# Antibody replacements against a basic LytTR-type surface

This site on an HTH LytTR-type domain-containing protein from Cytophagales posed a problem of mixed chemistry. Positively charged arginines and lysines lay alongside hydrophobic and aromatic side chains, so an antibody Fv had to cover nonpolar surface without leaving buried charges unpaired.

Target: MKQTSISIGGRQNVNPKEVIRLQADINYTRVFLADGKKILVATTLKEIEIRFSAFPKFVRINKSVIINIDCIKYINDEQIIFQNGETLTPSRRRKKAFFAIYHH

Starting Fv: VH: QVQLVQSGAEVKKPGSSVKVSCKASGGTFSNDLVSWVRQAPGQGLEWMGWINPSRGRTNYAQKFQGRVIITADESSNTAYMELNSLKSEDTAVYYCAKQRIPGQLFYDDDDHEALEIWGQGTMVTVSS VL: DIVLTQTPLSLPVSLGDQASISCRSSQSLLDDEGDTFLHWYLQKPGQSPKLLIYKVSNRYSGVPDRFSGSGSGTDFTLKISRVEAEDLGVYFCSQTDPVLRHTFGAGTKLELK

In silico complex, binder last:
């Protein structure tokens, strides 16, 4: 099986299929992996978004968060729950936008 | 430089329907919503609805719910607005416009959600 | 439902004048992330509307710096420091709500005295 690797800065690469979300943290980005590992890089979320643009399963839900929609287990009124059990609580505005644009 | 090119002017009778097309040229809709806005002669702007062309999701203004159908054909880069049960007060110029989906940034531009690029407009006249 | 009220509805000017257009919202446009999605459009005679200012104060690409936007909460202002002939037309304020719907003010016609 061929695997694609994407640079996230700091000479670090990730397999996009193993990334559940990307989180802006001031001047850094946290990369959340499906196995529970987290990587902190000095590359901005805007720059990482450009690198991930070939992977349409990554969706920015607000100015600080990009998620992998293939890693969503379900969504309730309060949270996005990922297959690995991690959760994300978007702002009220972004939750409404996400539901309007992407929810069936 | 994306441009939105709309279909030509139409004259319709009351009770009929109209379908206006909006084609993207020099780019695609793939990361945007397409909104439809109308303007009656001498009047202001009235938002009608949007479509997410990549997913087929729509959102309509309450005033037009049940009368408007917005569709898209991603393979032809074309969106459509159909308005049914036409009345004389539906006489207006109908615009399509692109708006960014929140957080879909490909450049260093700010995320604004505004109607960024507009079509040239399509005059629809409803008269007996 | 958010209502945007523009004043004045007609603004006669001479070329070179300063111009100021008000937009008032029926409720605060400040969202829970601290952003305000209030925009200004210019529709020149015989043309489609064009984006001028987004998110209160940001000039869209190619918009001259004589245009400035300001305000917060419910009260917003568009200013033109020196009106030129190409600035004549109808100015609309608009807001984008959380489900990406739009509402417009009634417009302000900037016209020669």
């Amino acid at each position: 099986m061929k695997q694609t690797s994407i640079s996230i800065g700091g000479r670090q690469n990730v397999n996009p299929k193993e990334v559940i979300r990307l989180q802006a943290d001031i001047n850094y980005t946290r990369v959340f992996l499906a196995d529970g590992k987290k990587i902190l890089v000095a590359t901005t979320l805007k720059e990482i978004e450009i690198r991930f643009s070939a992977f349409p399963k990554f969706v920015r839900i607000n100015k600080s968060v990009i998620i992998n929609i293939d890693c969503i287990k379900y969504i309730n009124d309060e949270q996005i729950i990922f297959q690995n059990g991690e959760t994300l609580t978007p702002s009220r505005r972004r939750k409404k936008a996400f539901f309007a644009i992407y929810h069936h | 430089q994306v441009q939105l090119v709309q279909s030509g002017a139409e004259v319709k009778k009351p009770g009929s329907s109209v379908k206006v097309s909006c084609k993207a040229s020099g780019g695609t809709f793939s990361n945007d919503l397409v909104s439809w806005v109308r303007q009656a002669p001498g009047q202001g702007l009235e938002w009608m609805g949007w479509i997410n062309p990549s997913r087929g999701r729509t959102n309509y203004a309450q005033k037009f719910q049940g009368r408007v159908i917005i569709t898209a054909d991603e393979s032809s880069n074309t969106a459509y607005m159909e308005l049914n049960s036409l009345k004389s007060e539906d006489t207006a110029v109908y615009y399509c416009a692109k708006q960014r989906i929140p957080g879909q940034l490909f450049y260093d531009d700010d995320d604004h959600e505004a109607l960024e690029i507009w079509g040239q407009g399509t005059m629809v006249t409803v008269s007996s | 439902d958010i209502v945007l009220t523009q004043t004045p509805l007609s603004l006669p000017v001479s070329l070179g004048d300063q111009a100021s257009i008000s937009c008032r919202s029926s409720q605060s446009l400040l969202d829970d992330e601290g952003d305000t999605f209030l925009h200004w459009y210019l529709q020149k005679p015989g043309q489609s509307p064009k984006l001028l200012i987004y998110k209160v104060s940001n000039r869209y690409s190619g918009v001259p710096d004589r245009f400035s936007g300001s305000g917060s909460g419910t009260d917003f202002t568009l200013k033109i420091s020196r009106v030129e002939a190409e600035d004549l037309g109808v100015y609309f304020c608009s807001q984008t709500d959380p489900v990406l719907r739009h509402t417009f003010g009634a417009g302000t016609k900037l016209e020669l005295k």

All structures and effects on binding described here came from computational prediction, not from experiment. HC and LC mark the antibody's heavy and light chains, each numbered sequentially, and unprefixed residues belong to the target. Each variant was built on and compared with the working design, the best one so far.

In the starting model, the LC loops and HC Glu113 gathered around target residues 91–97, while CDR-H2 lay against residues 99–104.

## LC Asp32→Ser / LC Glu33→Asn

This pair of replacements was inferior by the score. LC Asp32 had rested against Arg92 and hydrogen-bonded to its backbone, while LC Glu33 had touched Ser91 and formed a salt bridge with Arg94. Their neutral successors only grazed Arg92 and Ser91, and the pose shifted. Removing two negative charges beside a run of arginines was the likely cost.

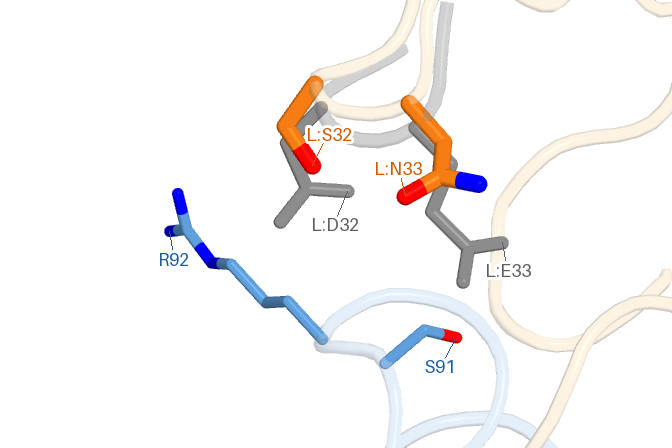
LC Asp32→Ser / LC Glu33→Asn near Ser91 and Arg92, with the old binder laid onto the new pose, old side chains gray, new ones orange and target residues blue. Dashes in these pictures mark polar contacts in a single prediction; the text counts only contacts that most of the models share.

## HC Arg57→Lys / HC Gly103→Ser / HC Leu105→Met

By the score, this variant was far inferior. HC Arg57 had hydrogen-bonded to the backbone of Phe99, Ala100 and His103, and the backbone of HC Gly103 to Arg60. HC Leu105 had been peripheral. No reliable pose emerged, so the responsible replacement could not be identified.

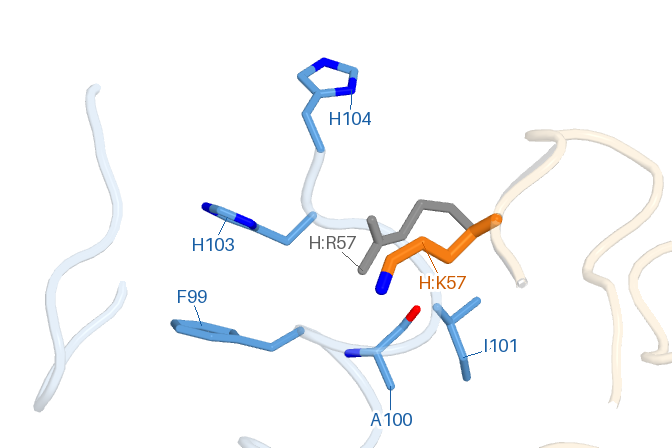
HC Arg57→Lys near target residues 99–101, His103 and His104, overlaid on the earlier pose.

## HC Asp109→Tyr / LC Asp32→Ser

Exchanging these two aspartates gave an inferior score. HC position 109 made only glancing contact before and after, but LC Ser32 again lost the hydrogen bond to the Arg92 backbone. The pose moved, breaking the salt bridge between LC Glu33 and Arg94. Two setbacks sharing this serine suggested, without proving, that aspartate helped hold CDR-L1 in place.

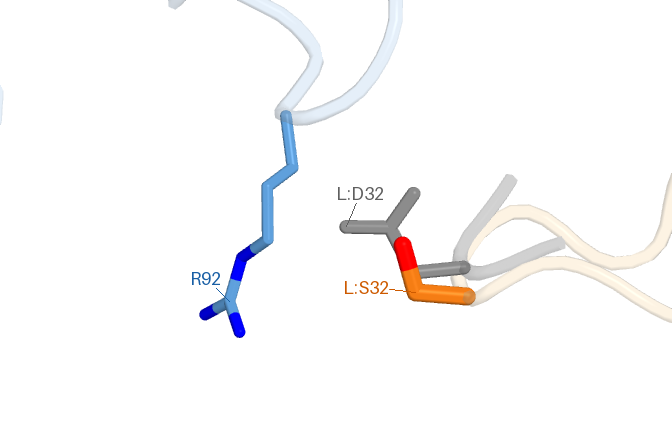
LC Asp32→Ser beside Arg92, with the old binder laid onto the new pose.

## HC Gly103→Leu / LC Glu33→Lys / LC Phe37→Ala

These three replacements proved far inferior by the score, and the complex could not be modelled with confidence. Lysine put a positive charge where LC Glu33 had paired with Arg94, alanine removed the ring that lay against Arg93, and leucine added bulk where HC Gly103 met Arg60. Any of these could have been disruptive.

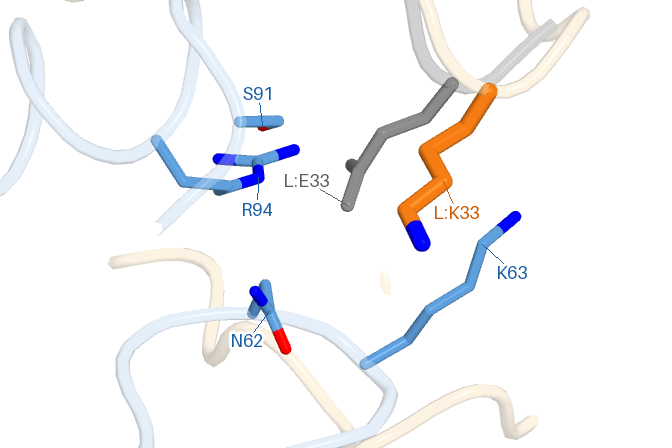
LC Glu33→Lys near Asn62, Lys63, Ser91 and Arg94, overlaid on the earlier pose.

## HC Trp50→Tyr / HC Gly103→Asp / LC Thr96→Arg

The score rated this combination far inferior, with no dependable pose. HC Trp50 had covered Ala100 and Ile101, while HC Gly103 and LC Thr96 had bonded through their backbones to Arg60 and Arg93. An acid near Arg60 looked complementary, but may not have fitted in glycine's place. The added arginine also risked repulsion from Arg93.

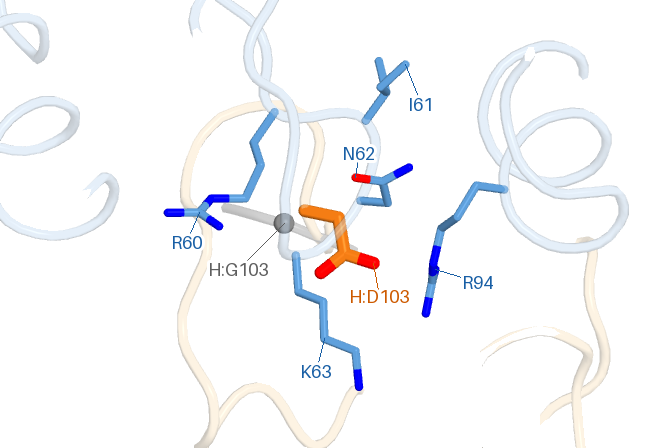
HC Gly103→Asp near target residues 60–63 and Arg94, overlaid on the earlier pose.

## HC Asn31→Gly / HC Asp32→Ser / HC Glu113→Arg

This set came out far inferior by the score and yielded no trustworthy pose. Neither CDR-H1 residue had made a lasting contact, whereas HC Glu113 had formed salt bridges with Arg93 and Arg94. Reversing that charge was the likeliest cause, although it was not tested alone.

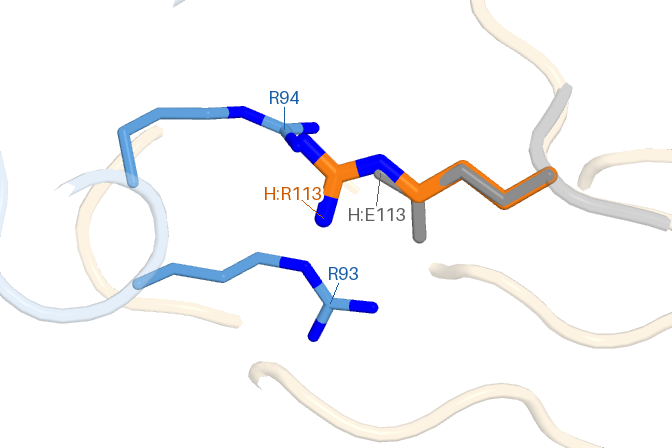
HC Glu113→Arg near Arg93 and Arg94, overlaid on the earlier pose.

## HC Arg55→Phe / HC Arg57→Lys / HC Pro102→Lys

This variant was superior by the score and became the working design. HC Phe55 kept its predecessor's contact with Tyr102 and also reached the target's Lys57 and Ile69, a largely nonpolar setting suited to a ring. HC Lys57 retained contact with Ile101 and the hydrogen bond to the His103 backbone, showing that lysine could be tolerated there. HC Lys102 traded proline's packing on Arg94 for a close approach of like charges, so the gain probably arose elsewhere.

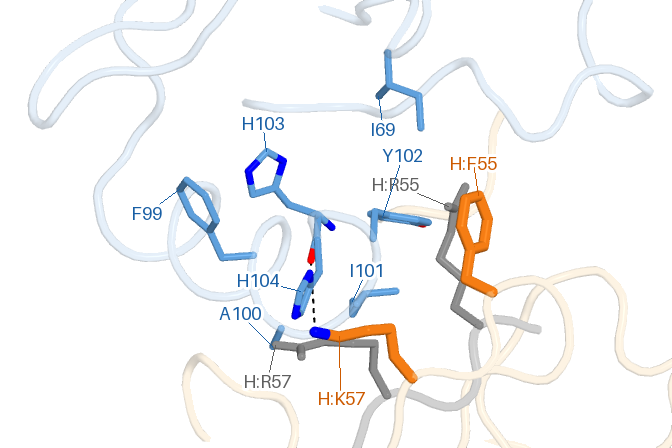
HC Arg57→Lys / HC Arg55→Phe near Ile69 and target residues 99–104.

## HC Phe55→Tyr / LC Asp97→Tyr

Introducing two tyrosines made the design far inferior by the score. HC Tyr55 kept Tyr102 but lost the target's Lys57 and Ile69. LC Tyr97 preserved the backbone hydrogen bond to Arg93, yet the pose shifted and LC Asp31 lost its salt bridge to that arginine. Either the added hydroxyl or the exchange of an acid for a bulky ring may have unsettled the fit.

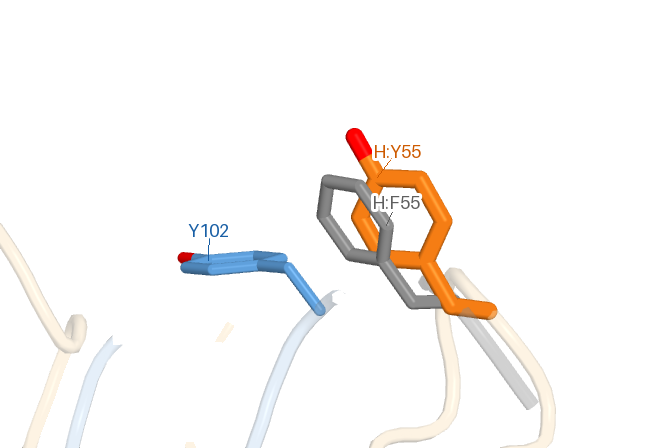
HC Phe55→Tyr beside Tyr102, with the old binder laid onto the new pose.

## HC Trp50→Leu / HC Leu105→Phe

The result was inferior by the score. HC Leu50 only brushed Ile101, where tryptophan had covered both it and Ala100. HC Phe105 gained contact with Ser53 and a backbone hydrogen bond to Glu49, which apparently did not make up for losing the broad indole surface.

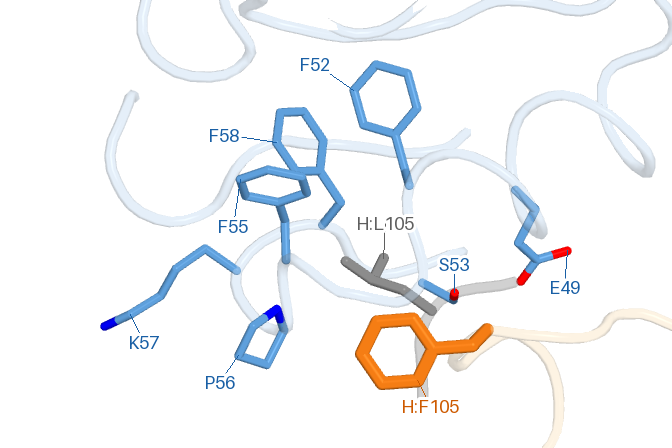
HC Leu105→Phe near Glu49, Phe52, Ser53 and target residues 55–58.

## HC Lys102→Pro / HC Phe106→Gly

Together these replacements earned a superior score, and both were carried forward. The restored proline lay against Arg94, removing the like-charge encounter. HC Phe106 had made no persistent contact, whereas glycine bonded through its backbone to Glu49. Next door, HC Leu105 settled onto Phe52, Ser53 and Arg60. Glycine's flexibility may have let CDR-H3 lie closer, though its share of the gain was not separable from proline's.

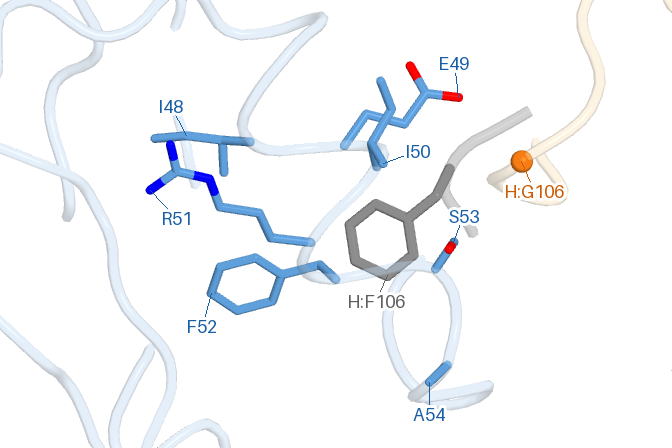
HC Phe106→Gly beside target residues 48–54.

## HC Phe55→Arg / HC Gln99→Glu

Superior by the score, this variant became the new working design. HC Phe55 had by then been touching only Tyr102, and arginine did the same. HC position 99 had no stable contact before or after. Elsewhere, the HC Tyr107 backbone bonded to Lys46, LC Glu33 packed against Arg94, and HC Glu113 took over from HC Asp111 in pairing with Arg94. Direct contacts did not explain the gain, which may have reflected an adjustment of CDR-H3.

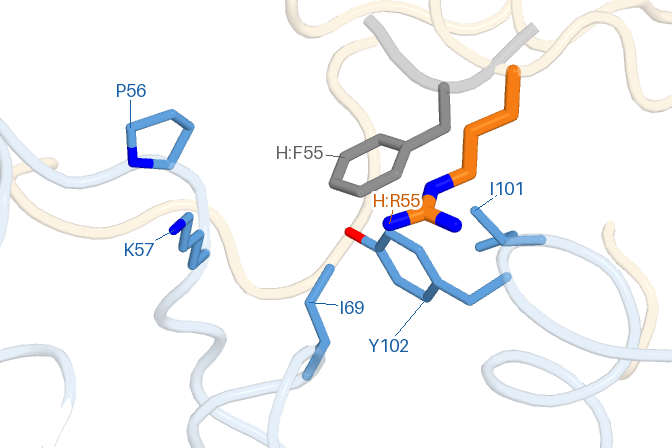
HC Phe55→Arg near the target's Pro56, Lys57, Ile69, Ile101 and Tyr102.

## LC Asp31→Glu / LC Asp97→Gln

These modest replacements were inferior by the score. LC Glu31 kept the packing and salt bridge with Arg93, but LC Gln97 lost the backbone hydrogen bond to it. Arg94 also lost its salt bridge with HC Glu113 and its packing with LC Glu33. The arginine pair appeared sensitive to the length and charge of its neighbours.

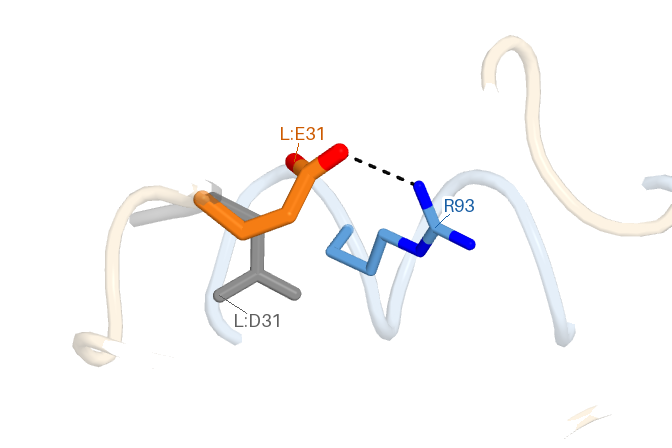
LC Asp31→Glu beside Arg93.

## HC Arg55→Ile / HC Leu105→Trp

The score placed this pair far below the working design, a large step to an inferior variant. HC Ile55 still met Tyr102 and added His104. HC Leu105 had nestled among Glu49, Phe52, Ser53, Phe58, Val59, Arg60 and Ile66. Tryptophan reached Leu22 but gave up Ser53, Val59 and Arg60, and HC Tyr107 lost its bond to Lys46. The larger ring plausibly displaced the loop.

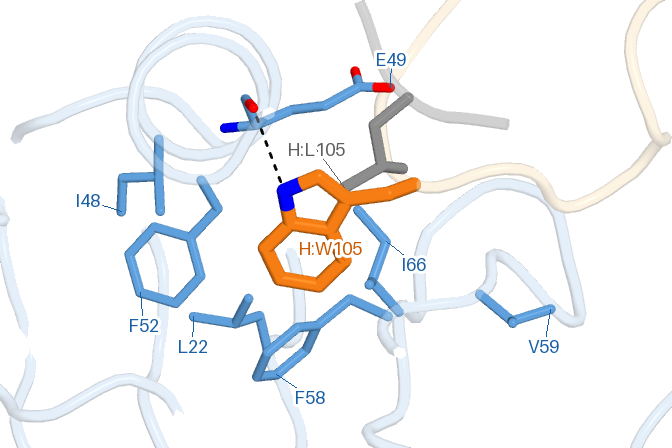
HC Leu105→Trp among Leu22, Ile48, Glu49, Phe52, Phe58, Val59 and Ile66.

## HC Leu105→Phe / LC Thr96→Ser

This combination scored as far inferior. Of leucine's partners, HC Phe105 kept only Glu49 and Ser53, and HC Gly106 lost its bond to Glu49. LC Ser96 maintained the backbone hydrogen bond to Arg93, although LC Asp32 lost its bond to that residue's backbone. The pocket seemed to suit a branched aliphatic side chain better than a flat ring.

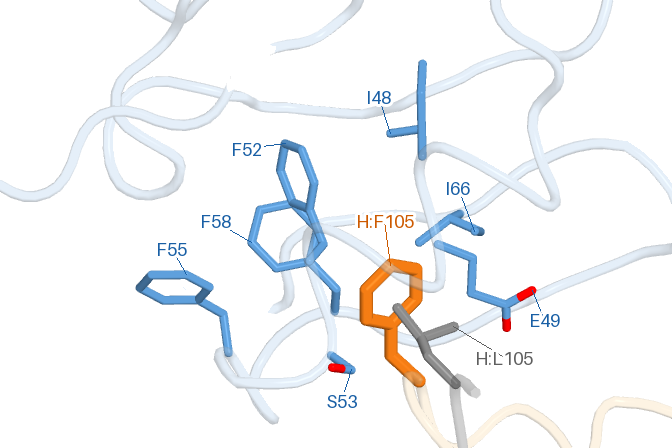
HC Leu105→Phe near Ile48, Glu49, Phe52, Ser53, Phe55, Phe58 and Ile66 of the target.

## HC Arg55→Lys / LC Thr96→Met

By the score, these replacements were far inferior. HC Lys55 made no sustained contact, perhaps because it lacked arginine's flat guanidinium group to lay against Tyr102. LC Met96 still bonded to Arg93 through its backbone, but LC Asp32 lost its bond to the Arg93 backbone, as it had with serine at LC position 96. HC Asn52 also let go of the Ile101 backbone.

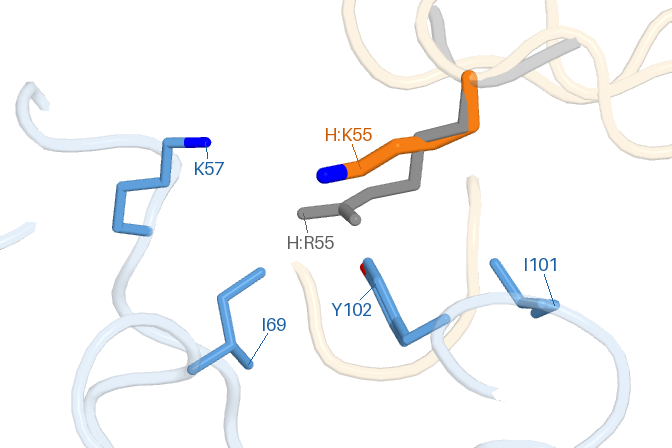
HC Arg55→Lys near the target's Lys57, Ile69, Ile101 and Tyr102.

## HC Gly103→Asp / HC Leu105→Arg

Adding these two charges left the variant far inferior by the score and without a credible pose. HC Gly103 had made a backbone-to-backbone hydrogen bond with Arg60, a close approach that probably left little room for a side chain. Arginine at HC position 105 would have carried positive charge into leucine's largely hydrophobic pocket, beside Arg60.

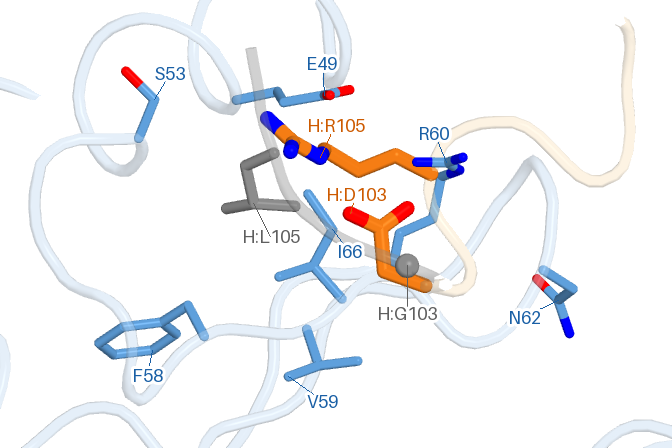
HC Leu105→Arg / HC Gly103→Asp near Glu49, Ser53, residues 58–60, Asn62 and Ile66, overlaid on the earlier pose.

## The resulting design and what the target wanted

The best design overall was the one reached with HC Phe55→Arg / HC Gln99→Glu: VH: QVQLVQSGAEVKKPGSSVKVSCKASGGTFSNDLVSWVRQAPGQGLEWMGWINPSRGKTNYAQKFQGRVIITADESSNTAYMELNSLKSEDTAVYYCAKERIPGQLGYDDDDHEALEIWGQGTMVTVSS VL: DIVLTQTPLSLPVSLGDQASISCRSSQSLLDDEGDTFLHWYLQKPGQSPKLLIYKVSNRYSGVPDRFSGSGSGTDFTLKISRVEAEDLGVYFCSQTDPVLRHTFGAGTKLELK

Its net replacements were HC Arg57→Lys / HC Gln99→Glu / HC Phe106→Gly. It was far superior to the start by the score, though its predicted interface was only moderately confident and real binding remained unknown.

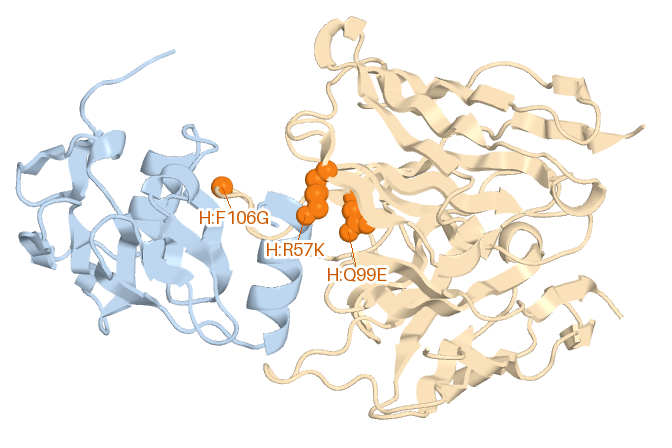
The whole complex, with the target pale blue, the binder pale orange and side chains differing from the start as orange spheres.

The predictions favored three areas of contact, with the caveat that no replacement was tested alone. Around Arg92, Arg93 and Arg94, they favored the acids LC Asp31, LC Asp32, LC Glu33 and HC Glu113, with LC Phe37 packing on Arg93 and LC Thr96 and LC Asp97 supplying backbone hydrogen bonds. Variants that neutralized or reversed these charges fared worse.

Along Ala100 to His104, they favored a broad aromatic at HC position 50, a flat group such as arginine or phenylalanine at HC position 55 against Tyr102, and a long hydrogen-bond donor at HC position 57 reaching the target backbone.

Around Phe52, Phe58, Val59, Arg60 and Ile66, they favored HC Leu105, with HC Pro102, HC Gly103 and HC Gly106 apparently shaping a loop whose backbone could meet Arg60 and Glu49. The choices to avoid, on these predictions, were a side chain at HC position 103, a ring or charge at HC position 105, and the loss of acids facing the arginine cluster.